# Fitting a minibinder to a CopC domain

How does a helical protein grip the face of a β-sheet, where greasy and polar groups lie side by side? This site on a CopC domain-containing protein from Acidiphilium mixes valines, histidines and arginines on its strands with a phenylalanine in an adjoining loop. A partner must cover the hydrophobic surface while accommodating the charges and hydrogen-bonding groups around it.

Target sequence: MRKSLKSASVIAALLAVPVSAMAHAYPAHETPPSGAVLKQLPGEVSITFTETINRHFSGIVVQGPNGKTVSHGINRLARNNPKTLIIHLRRSNRAGRYTVVWHALASDGHRTHGRYSFQVTP

Starting binder, 74 residues: QQQFSSEADRRLLRLAISENIRDVIYYLRSEGIISKKEYRRYMRRLKEMKRKGATASALFAFLAELRKVYEASQ

Folding the sequences together gives this model.
């Protein structure tokens, strides 16, 4: 029984060797979450990445169900989180699938991109 | 790292990169890192790339070029 505690401690120490030092930035948390079903379109989308990103060379675009871009303005970092990128959304009452596309430059110079979606069903 | 499977998703990615390129060109000009002439040249290049349907790879290469300009100014 006590071996598992020792093994857990060793595993924790090994996990302290950061894989993130080789890091590619991927979404760890999205608001709204991927696959979410909402009653109304929020005023913004945010993505918390697994690594610190360069906001000047990272971006988010959101397309509404009619194929029109609903994101606007400049991407910015959350005030106290250099891993969280934010974009404003225009007001819209349009129901359907919203597609989020992102690309990120991690602080170590690696570039990634991806997509996800959420729905608005009033 | 997710691969895009639909043409609509690939077009949206190209749009995202293009909007970022535009914002970076504006930022470099507003900070005085590039001249007004260079700003106009970069903006014309972006417009032509968009008209010709440049690939995501080509747009990322342009963004990387602008990153080098930015880093050289730091």
């Amino acid at each position: 029984m006590r071996k598992s505690l020792k093994s857990a401690s060793v595993i924790a120490a090994l996990l302290a060797v950061p894989v993130s030092a080789m890091a590619h930035a991927y979404p760890a948390h999205e608001t709204p979450p991927s696959g979410a079903v909402l009653k109304q379109l929020p005023g913004e989308v945010s993505i918390t990445f697994t690594e610190t990103i360069n906001r000047h060379f990272s971006g988010i675009v959101v397309q509404g169900p009619n194929g029109k871009t609903v994101s606007h303005g400049i991407n910015r970092l959350a005030r106290n989180n250099p891993k969280t990128l934010i974009i404003h959304l225009r007001r819209s009452n349009r129901a359907g699938r919203y597609t989020v596309v992102w690309h990120a430059l991690a602080s170590d110079g690696h570039r990634t991109h991806g997509r996800y979606s959420f729905q608005v069903t009033p | 790292q997710q691969q895009f499977s639909s043409e609509a998703d690939r077009r949206l990615l190209r749009l995202a990169i293009s909007e970022n390129i535009r914002d970076v060109i504006y930022y470099l000009r507003s900070e005085g890192i590039i001249s007004k002439k260079e700003y106009r040249r970069y903006m014309r290049r972006l417009k032509e790339m968009k008209r010709k349907g440049a690939t995501a790879s080509a747009l990322f290469a342009f963004l990387a070029e602008l990153r080098k300009v930015y880093e050289a100014s730091q």

All structures here were computed rather than measured, so read every effect on binding as a prediction. Each design was made by mutating the best binder so far, called the running best.

## The sheet face and the Phe57 loop

The first design modified the binder through Asp9Arg, Leu12Met, Leu63Met and Arg67Lys, and its predicted affinity fell sharply. In binder helix 1, Asp9 had formed a salt bridge with target Arg115, whereas Arg9 put two positive charges together. Met12 also lost the contact Leu12 had made with target Val61. In helix 3, Met63 and Lys67 stayed against target Phe57. Repulsion was a plausible cause, though the four mutations could not be separated.

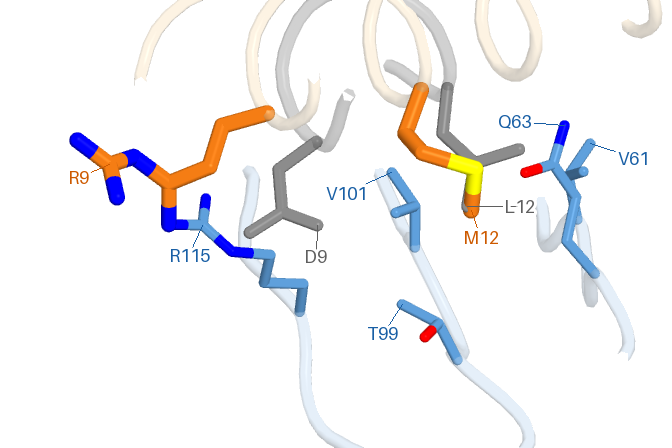
Leu12Met and Asp9Arg near target Val61, Gln63, Thr99, Val101 and Arg115, with old side chains gray, new ones orange and target residues blue. The close-ups each come from a single predicted structure, whose polar contacts are dashed; the text counts only contacts that most of the models share.

As a variant of the running best, Arg67Tyr was predicted to be a stronger binder. Both side chains lay against target Phe57 and Leu105, but an aromatic ring probably suited these hydrophobic partners better than a flexible, charged chain. Nearby, binder Leu63 replaced Phe60 in contacting target Arg111. This design became the running best.

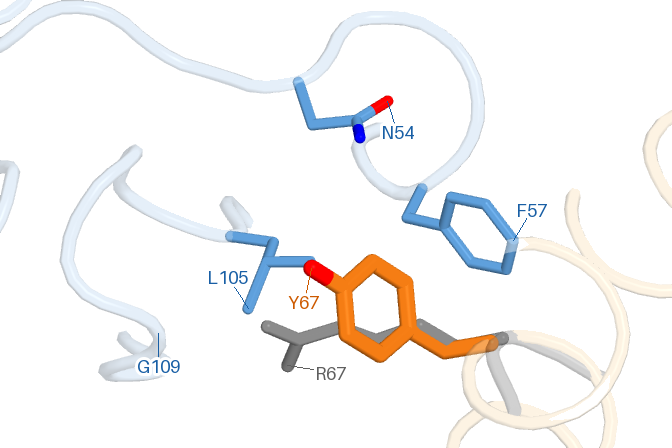
Arg67Tyr beside target Asn54, Phe57 and Leu105.

With Tyr26Arg introduced, predicted affinity held about steady. Neither side chain at this helix 1 position made lasting contact with the target. Binder Leu63 lost touch with target Arg111 at little apparent cost, and the mutation was not kept.

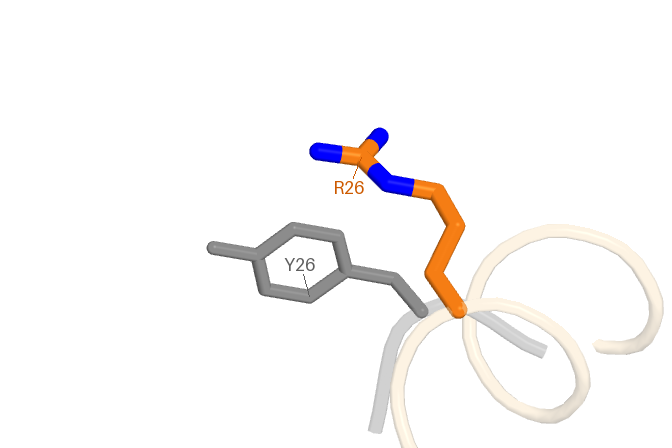
Tyr26Arg, with no target residue close enough to draw.

## The N-terminal loop and helix 1

Carrying Gln1Asn, Gln2Glu, Phe4Val and Glu71Leu, the binder was predicted to attach more firmly. Gln1 had lacked a steady partner, but Asn1 hydrogen-bonded to target Glu30 and Trp102 and rested against Pro27 and Tyr116. Where Gln2 had only brushed target Arg115, Glu2 made a salt bridge and a backbone-to-backbone hydrogen bond. Val4 extended its predecessor's contact with Arg115 to target His113 and Gly114, while position 71 remained off the interface. The N-terminal loop seemed to have become an extra anchor, and all four mutations were carried forward.

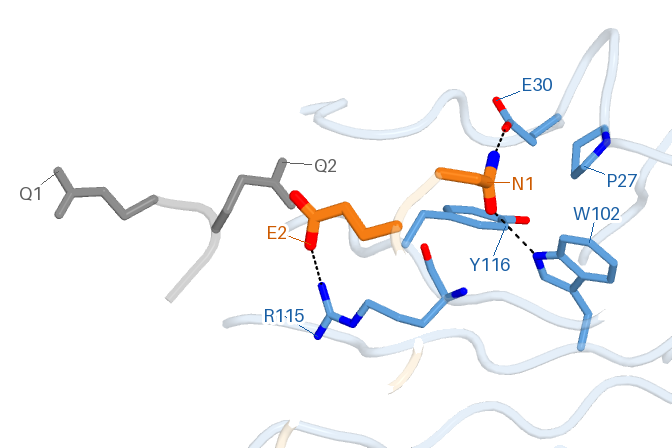
Gln1Asn and Gln2Glu near target Pro27, Glu30, Trp102, Arg115 and Tyr116, with the old binder laid onto the new pose.

With Tyr26Arg made on this new background, the binder was expected to bind much as before. Again neither residue engaged the target, which probably explained the indifference. Tyr26 stayed.

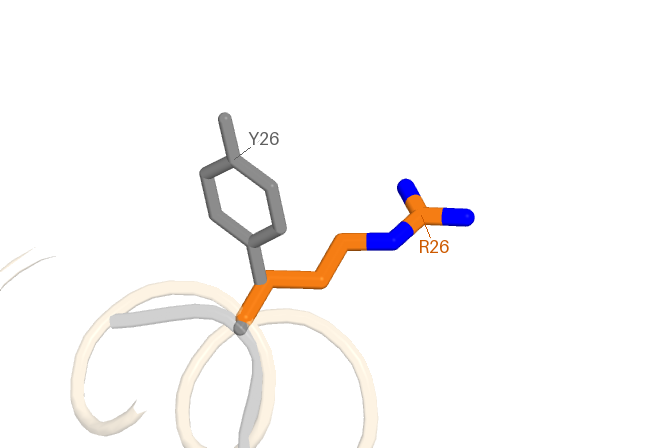
Tyr26Arg on the new background, with no target residue near enough to show.

Consider next Leu12Phe, Ala16Glu, Val24Gln and Ala64Gln. Together they hurt predicted binding badly, and the complex could not be modelled reliably. Binder Leu12 and Ala16 had both touched target Val61, Val24 had met Phe57, and Ala64 had grazed Arg111. Crowding, or polar groups forced against hydrophobic surface, might have been responsible, but there were no trustworthy new contacts to check.

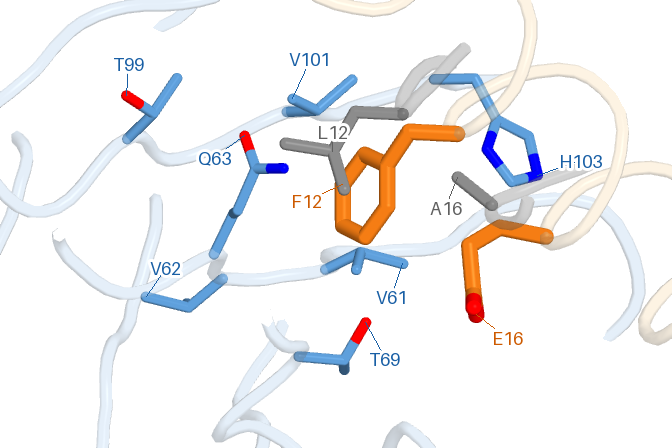
Leu12Phe and Ala16Glu with target residues including Val61, Gln63, Thr99 and Val101.

The next design introduced Glu2Met, Val4Ile, Glu19Trp and Leu66Phe, and predicted affinity fell. Met2 gave up the salt bridge and backbone hydrogen bond to target Arg115, and binder Asn1 lost its bond to target Trp102. Ile4 kept the contacts of Val4. Trp19 settled against target Val61 and Thr69, and Phe66 against Phe57, but this added surface apparently did not repay the loosened N-terminus.

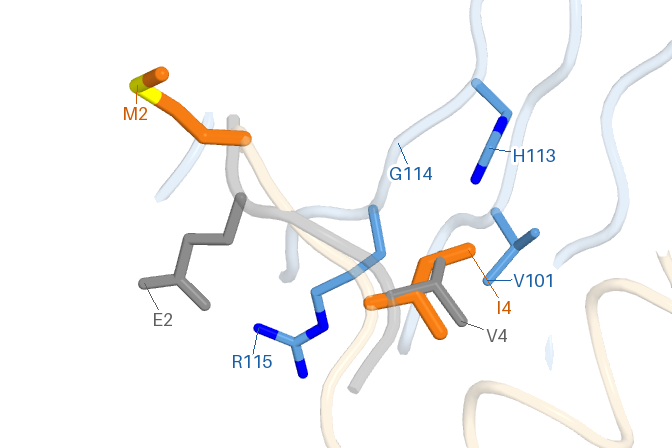
Val4Ile and Glu2Met near target Val101, His113, Gly114 and Arg115.

The variant with Asn1His, Leu13Phe, Glu19Asp and Leu63Glu was a far weaker binder in the prediction. His1 retained none of the contacts of Asn1, and Glu63 set a charge against target Phe57, where leucine had been. Either could have been costly. Phe13 added target His103 to its neighbours, while Asp19 lost a faint contact with target Val61.

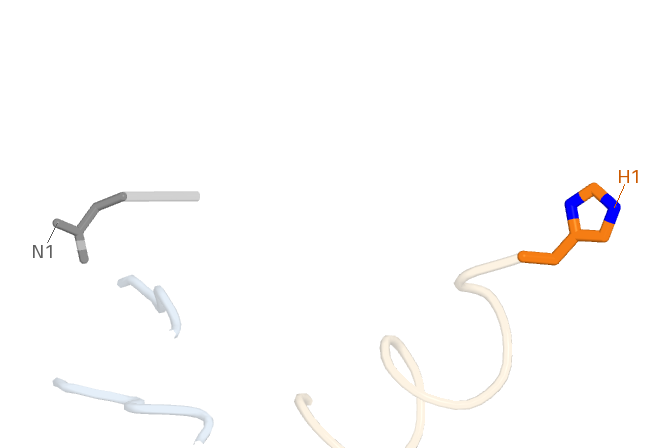
Asn1His, with the old binder laid onto the new pose and no target residue close enough to draw.

With Gln3Pro, Leu12Ile, Glu19Ile and Ala64Gly introduced, predicted affinity rose. Ile12 covered the same target residues as leucine had: Val61, Gln63, Thr99 and Val101. Positions 3, 19 and 64 still only skimmed target Arg115, Val61 and Arg111, respectively, so the contacts did not explain the gain. Proline may have stiffened the loop, or Ile19 may have suited the nearby valine better than a charge. All four entered the running best.

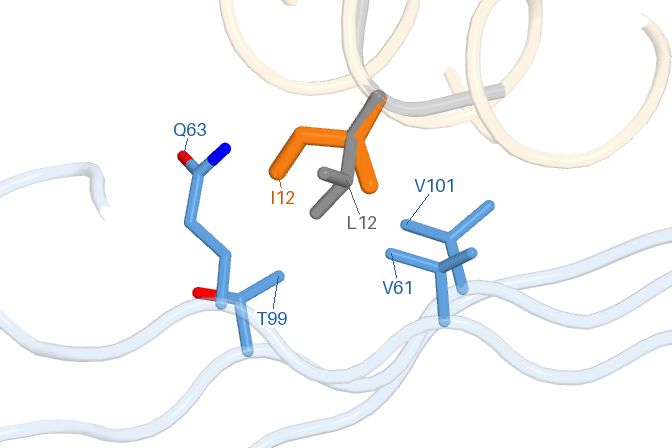
Leu12Ile against target Val61, Gln63, Thr99 and Val101.

## Helix 3 against Phe57

Carrying Tyr70Trp, the binder was expected to attach with about equal firmness. Either ring leaned on target Phe57, and the larger one found no new partner. Tyr70 was retained.

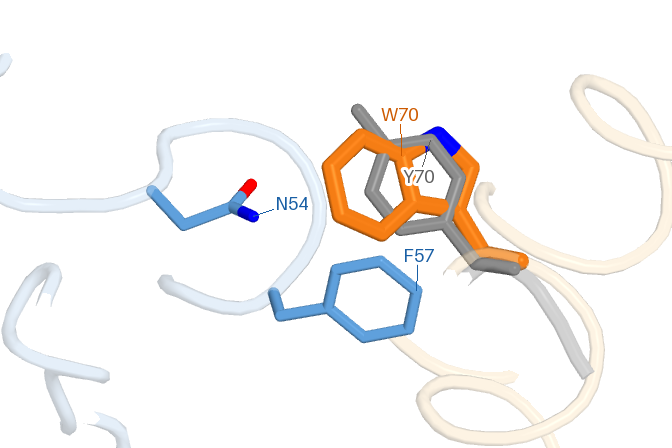
Tyr70Trp beside target Asn54 and Phe57.

With Leu63Phe, the binder was predicted to bind less avidly. The ring kept leucine's contact with target Phe57 and reached His103, but its neighbours rearranged. Binder Asn20 traded its contact with Phe57 for a hydrogen bond to His103, Val24 gained target His56, and Asp23 left target Ile74. The extra bulk probably disturbed the seating of helix 1, so leucine stayed.

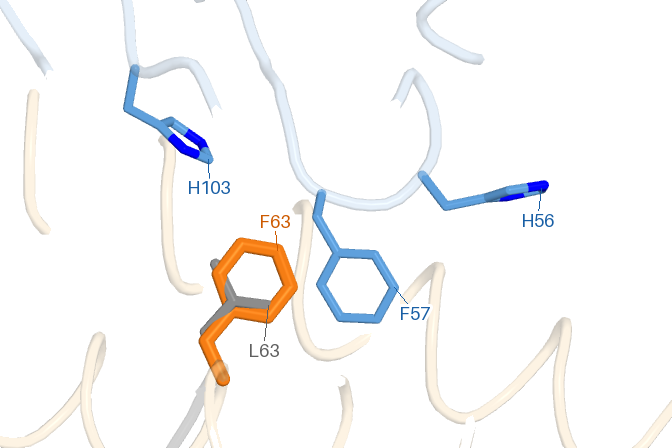
Leu63Phe among target His56, Phe57 and His103.

## Polar contacts along the binder

Now take Glu2Arg, Asp9Glu, Leu15Arg and Leu66Tyr. This set hurt predicted binding and was dropped. Arg2 preserved the backbone hydrogen bond to target Arg115 but brought a like charge close to it, the likeliest penalty. Glu9 maintained the salt bridge to that arginine, Arg15 gained a hydrogen bond to target Thr69, and position 66 remained marginal.

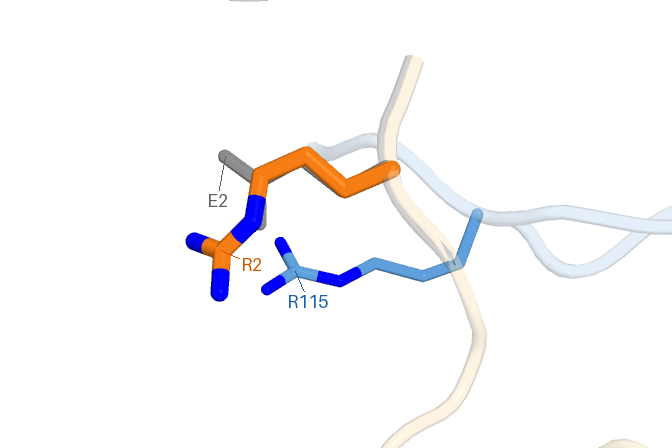
Glu2Arg next to target Arg115.

When the binder was modified through Asn1Trp, Leu13Ser, Asn20Ile and Phe60Ser, its predicted affinity dropped steeply. Asn20 had hydrogen-bonded to the backbone of target His56 and Ser58, which the hydrocarbon side chain of isoleucine could not do. Trp1 found no steady partner, Ser13 exchanged target Val101 and His113 for a hydrogen bond to Arg115, and Ser60 left target His103 and His113. The whole binder shifted, and Glu2 lost its backbone bond to the target. With so many supports removed, none could be singled out.

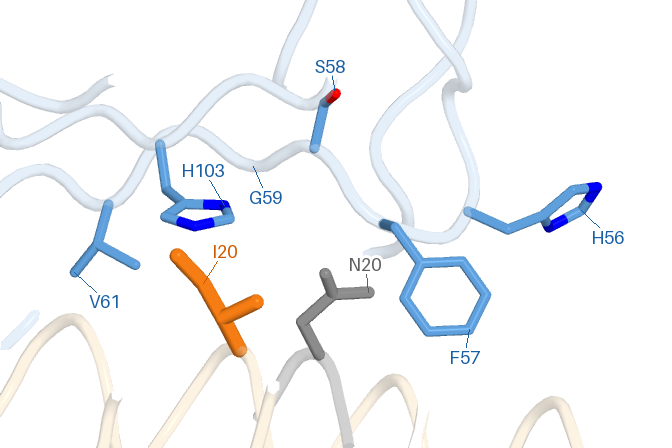
Asn20Ile near target His56, Phe57, Ser58 and His103.

As a variant of the running best, the design with Ala16Ser, Asn20Glu, Tyr27Asn and Phe60Tyr was predicted to bind far more weakly. No dependable complex emerged, so any explanation was tentative. Ala16 had faced target Val61, Tyr27 had met His56, and Phe60 had covered His103, Arg111 and His113. Glutamate at position 20, longer than asparagine and unable to donate hydrogen bonds when charged, may have been a poor match for the target backbone.

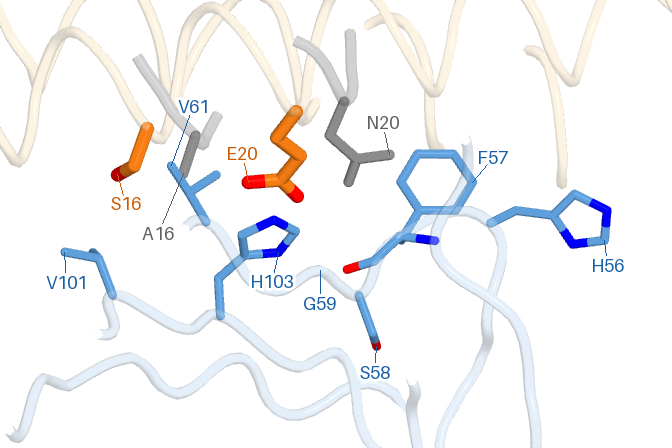
Asn20Glu and Ala16Ser with target residues including His56, Ser58, Val61 and His103.

With Pro3Gln, Leu15Ile, Asp23Met and Tyr27Phe introduced, computed affinity fell a long way. Local changes were modest: Met23 still met target Ile74, Phe27 still met His56, and positions 3 and 15 remained peripheral. However, binder Asn1 lost its hydrogen bonds to target Glu30 and Trp102 and its contact with Pro27. Removing proline might have loosened the loop, although Asn1 had made those bonds with Gln3 in an earlier design.

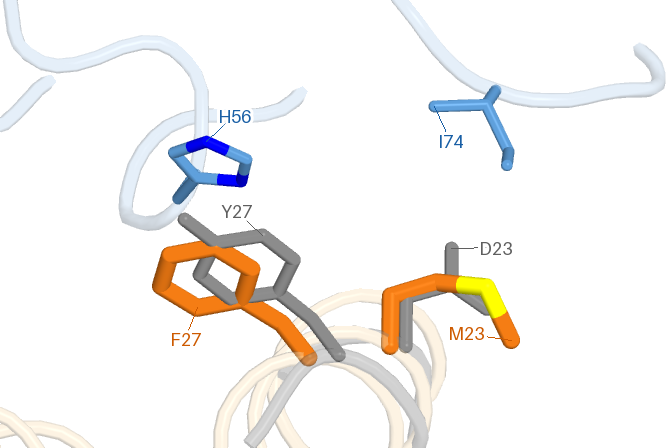
Tyr27Phe and Asp23Met beside target His56 and Ile74.

Carrying Asn1Leu, Glu2Arg, Leu13Pro and Tyr70Trp, the binder was predicted to attach much less firmly. Its first two residues let go of the target, and Val4 left target Gly114 and Arg115. Pro13, liable to distort a helix, scarcely reached target Val101 and lost His113, while binder Ile12 lost target Val61. Trp70 remained on target Phe57 and had been neutral alone, so suspicion fell on the other three.

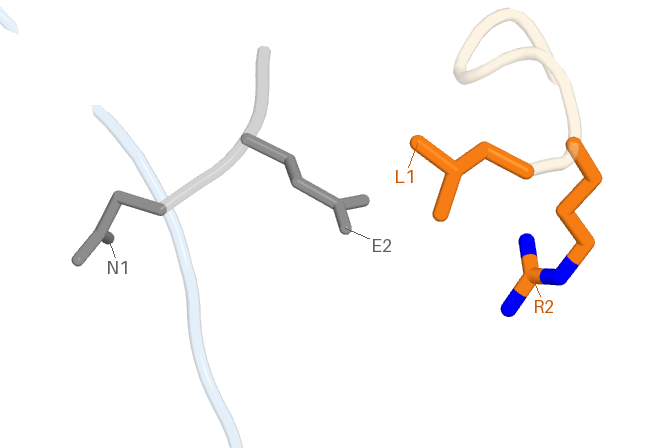
Asn1Leu and Glu2Arg, with the old binder laid onto the new pose and no target residue close enough to draw.

## The patch around Val61 and Val101

With Ile12Tyr, Val24Phe, Phe60Tyr and Leu63Ile, the binder was expected to bind less avidly. Tyr12 hydrogen-bonded to target Gln63 but abandoned Val61 and Thr99, and Tyr60 hydrogen-bonded to target His103 but left His113. Phe24 added target His56, and Ile63 stayed on Phe57. The new hydrogen bonds apparently did not compensate for the lost packing.

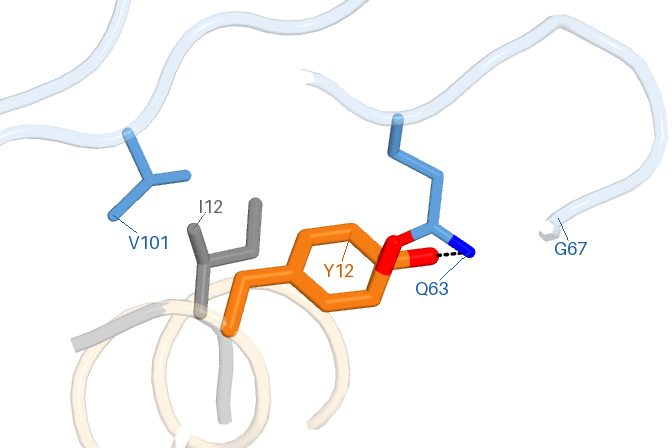
Ile12Tyr near target Gln63, Gly67 and Val101, with the old binder laid onto the new pose.

Consider Ile12Trp on its own. It hurt predicted binding severely. Tryptophan still touched target Gln63, Thr99 and Val101 but lost Val61, as methionine and tyrosine had done. Binder Val4 and Ile17 gained contacts with target His113 and His103, respectively, yet this isolated mutation suggested that the patch suited a compact, branched side chain much better than a broad ring.

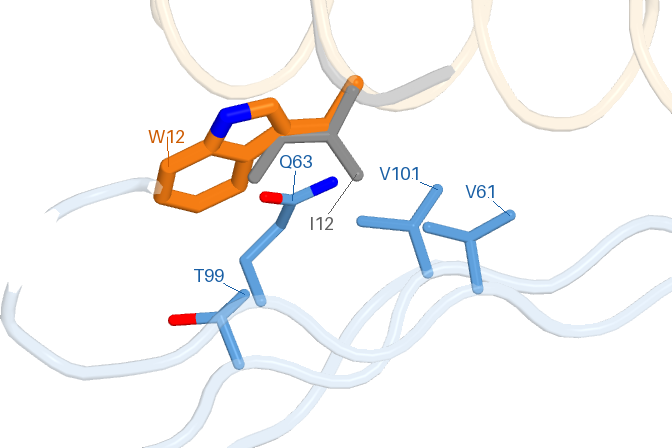
Ile12Trp over target Val61, Gln63, Thr99 and Val101.

## What the target wants from a binder

The best design overall carried Gln1Asn, Gln2Glu, Gln3Pro, Phe4Val, Leu12Ile, Glu19Ile, Ala64Gly, Arg67Tyr and Glu71Leu. It was predicted to bind far better than the starting binder, with a confidently modelled interface.

Final binder: NEPVSSEADRRILRLAISINIRDVIYYLRSEGIISKKEYRRYMRRLKEMKRKGATASALFAFLGELYKVYLASQ

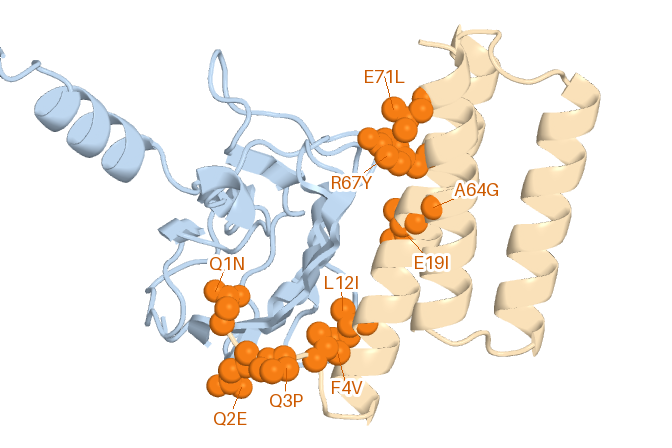
The final complex, with the target pale blue, the binder pale orange and side chains that differ from the start as orange spheres.

On the sheet face, the predictions favored isoleucine or leucine at binder position 12, spanning target Val61 and Val101, supported by Leu13, a small Ala16 and an aromatic Phe60. Around target Phe57 they favored a hydrophobic cluster of binder Val24, Leu63, Tyr67 and Tyr70, with tryptophan tolerated at 70.

The favored polar contacts were binder Asn1 to target Glu30 and Trp102, binder Asn20 to the backbone of target His56 and Ser58, and acidic residues at positions 2 and 9 near target Arg115. These preferences came from grouped mutations and were therefore less certain.

The clearest things to avoid, each tested alone, were tryptophan at position 12 and phenylalanine at 63. The predictions also argued, more tentatively, against positive charge near target Arg115, charged residues facing its hydrophobic patches, proline at binder position 13 and replacement of either anchoring asparagine.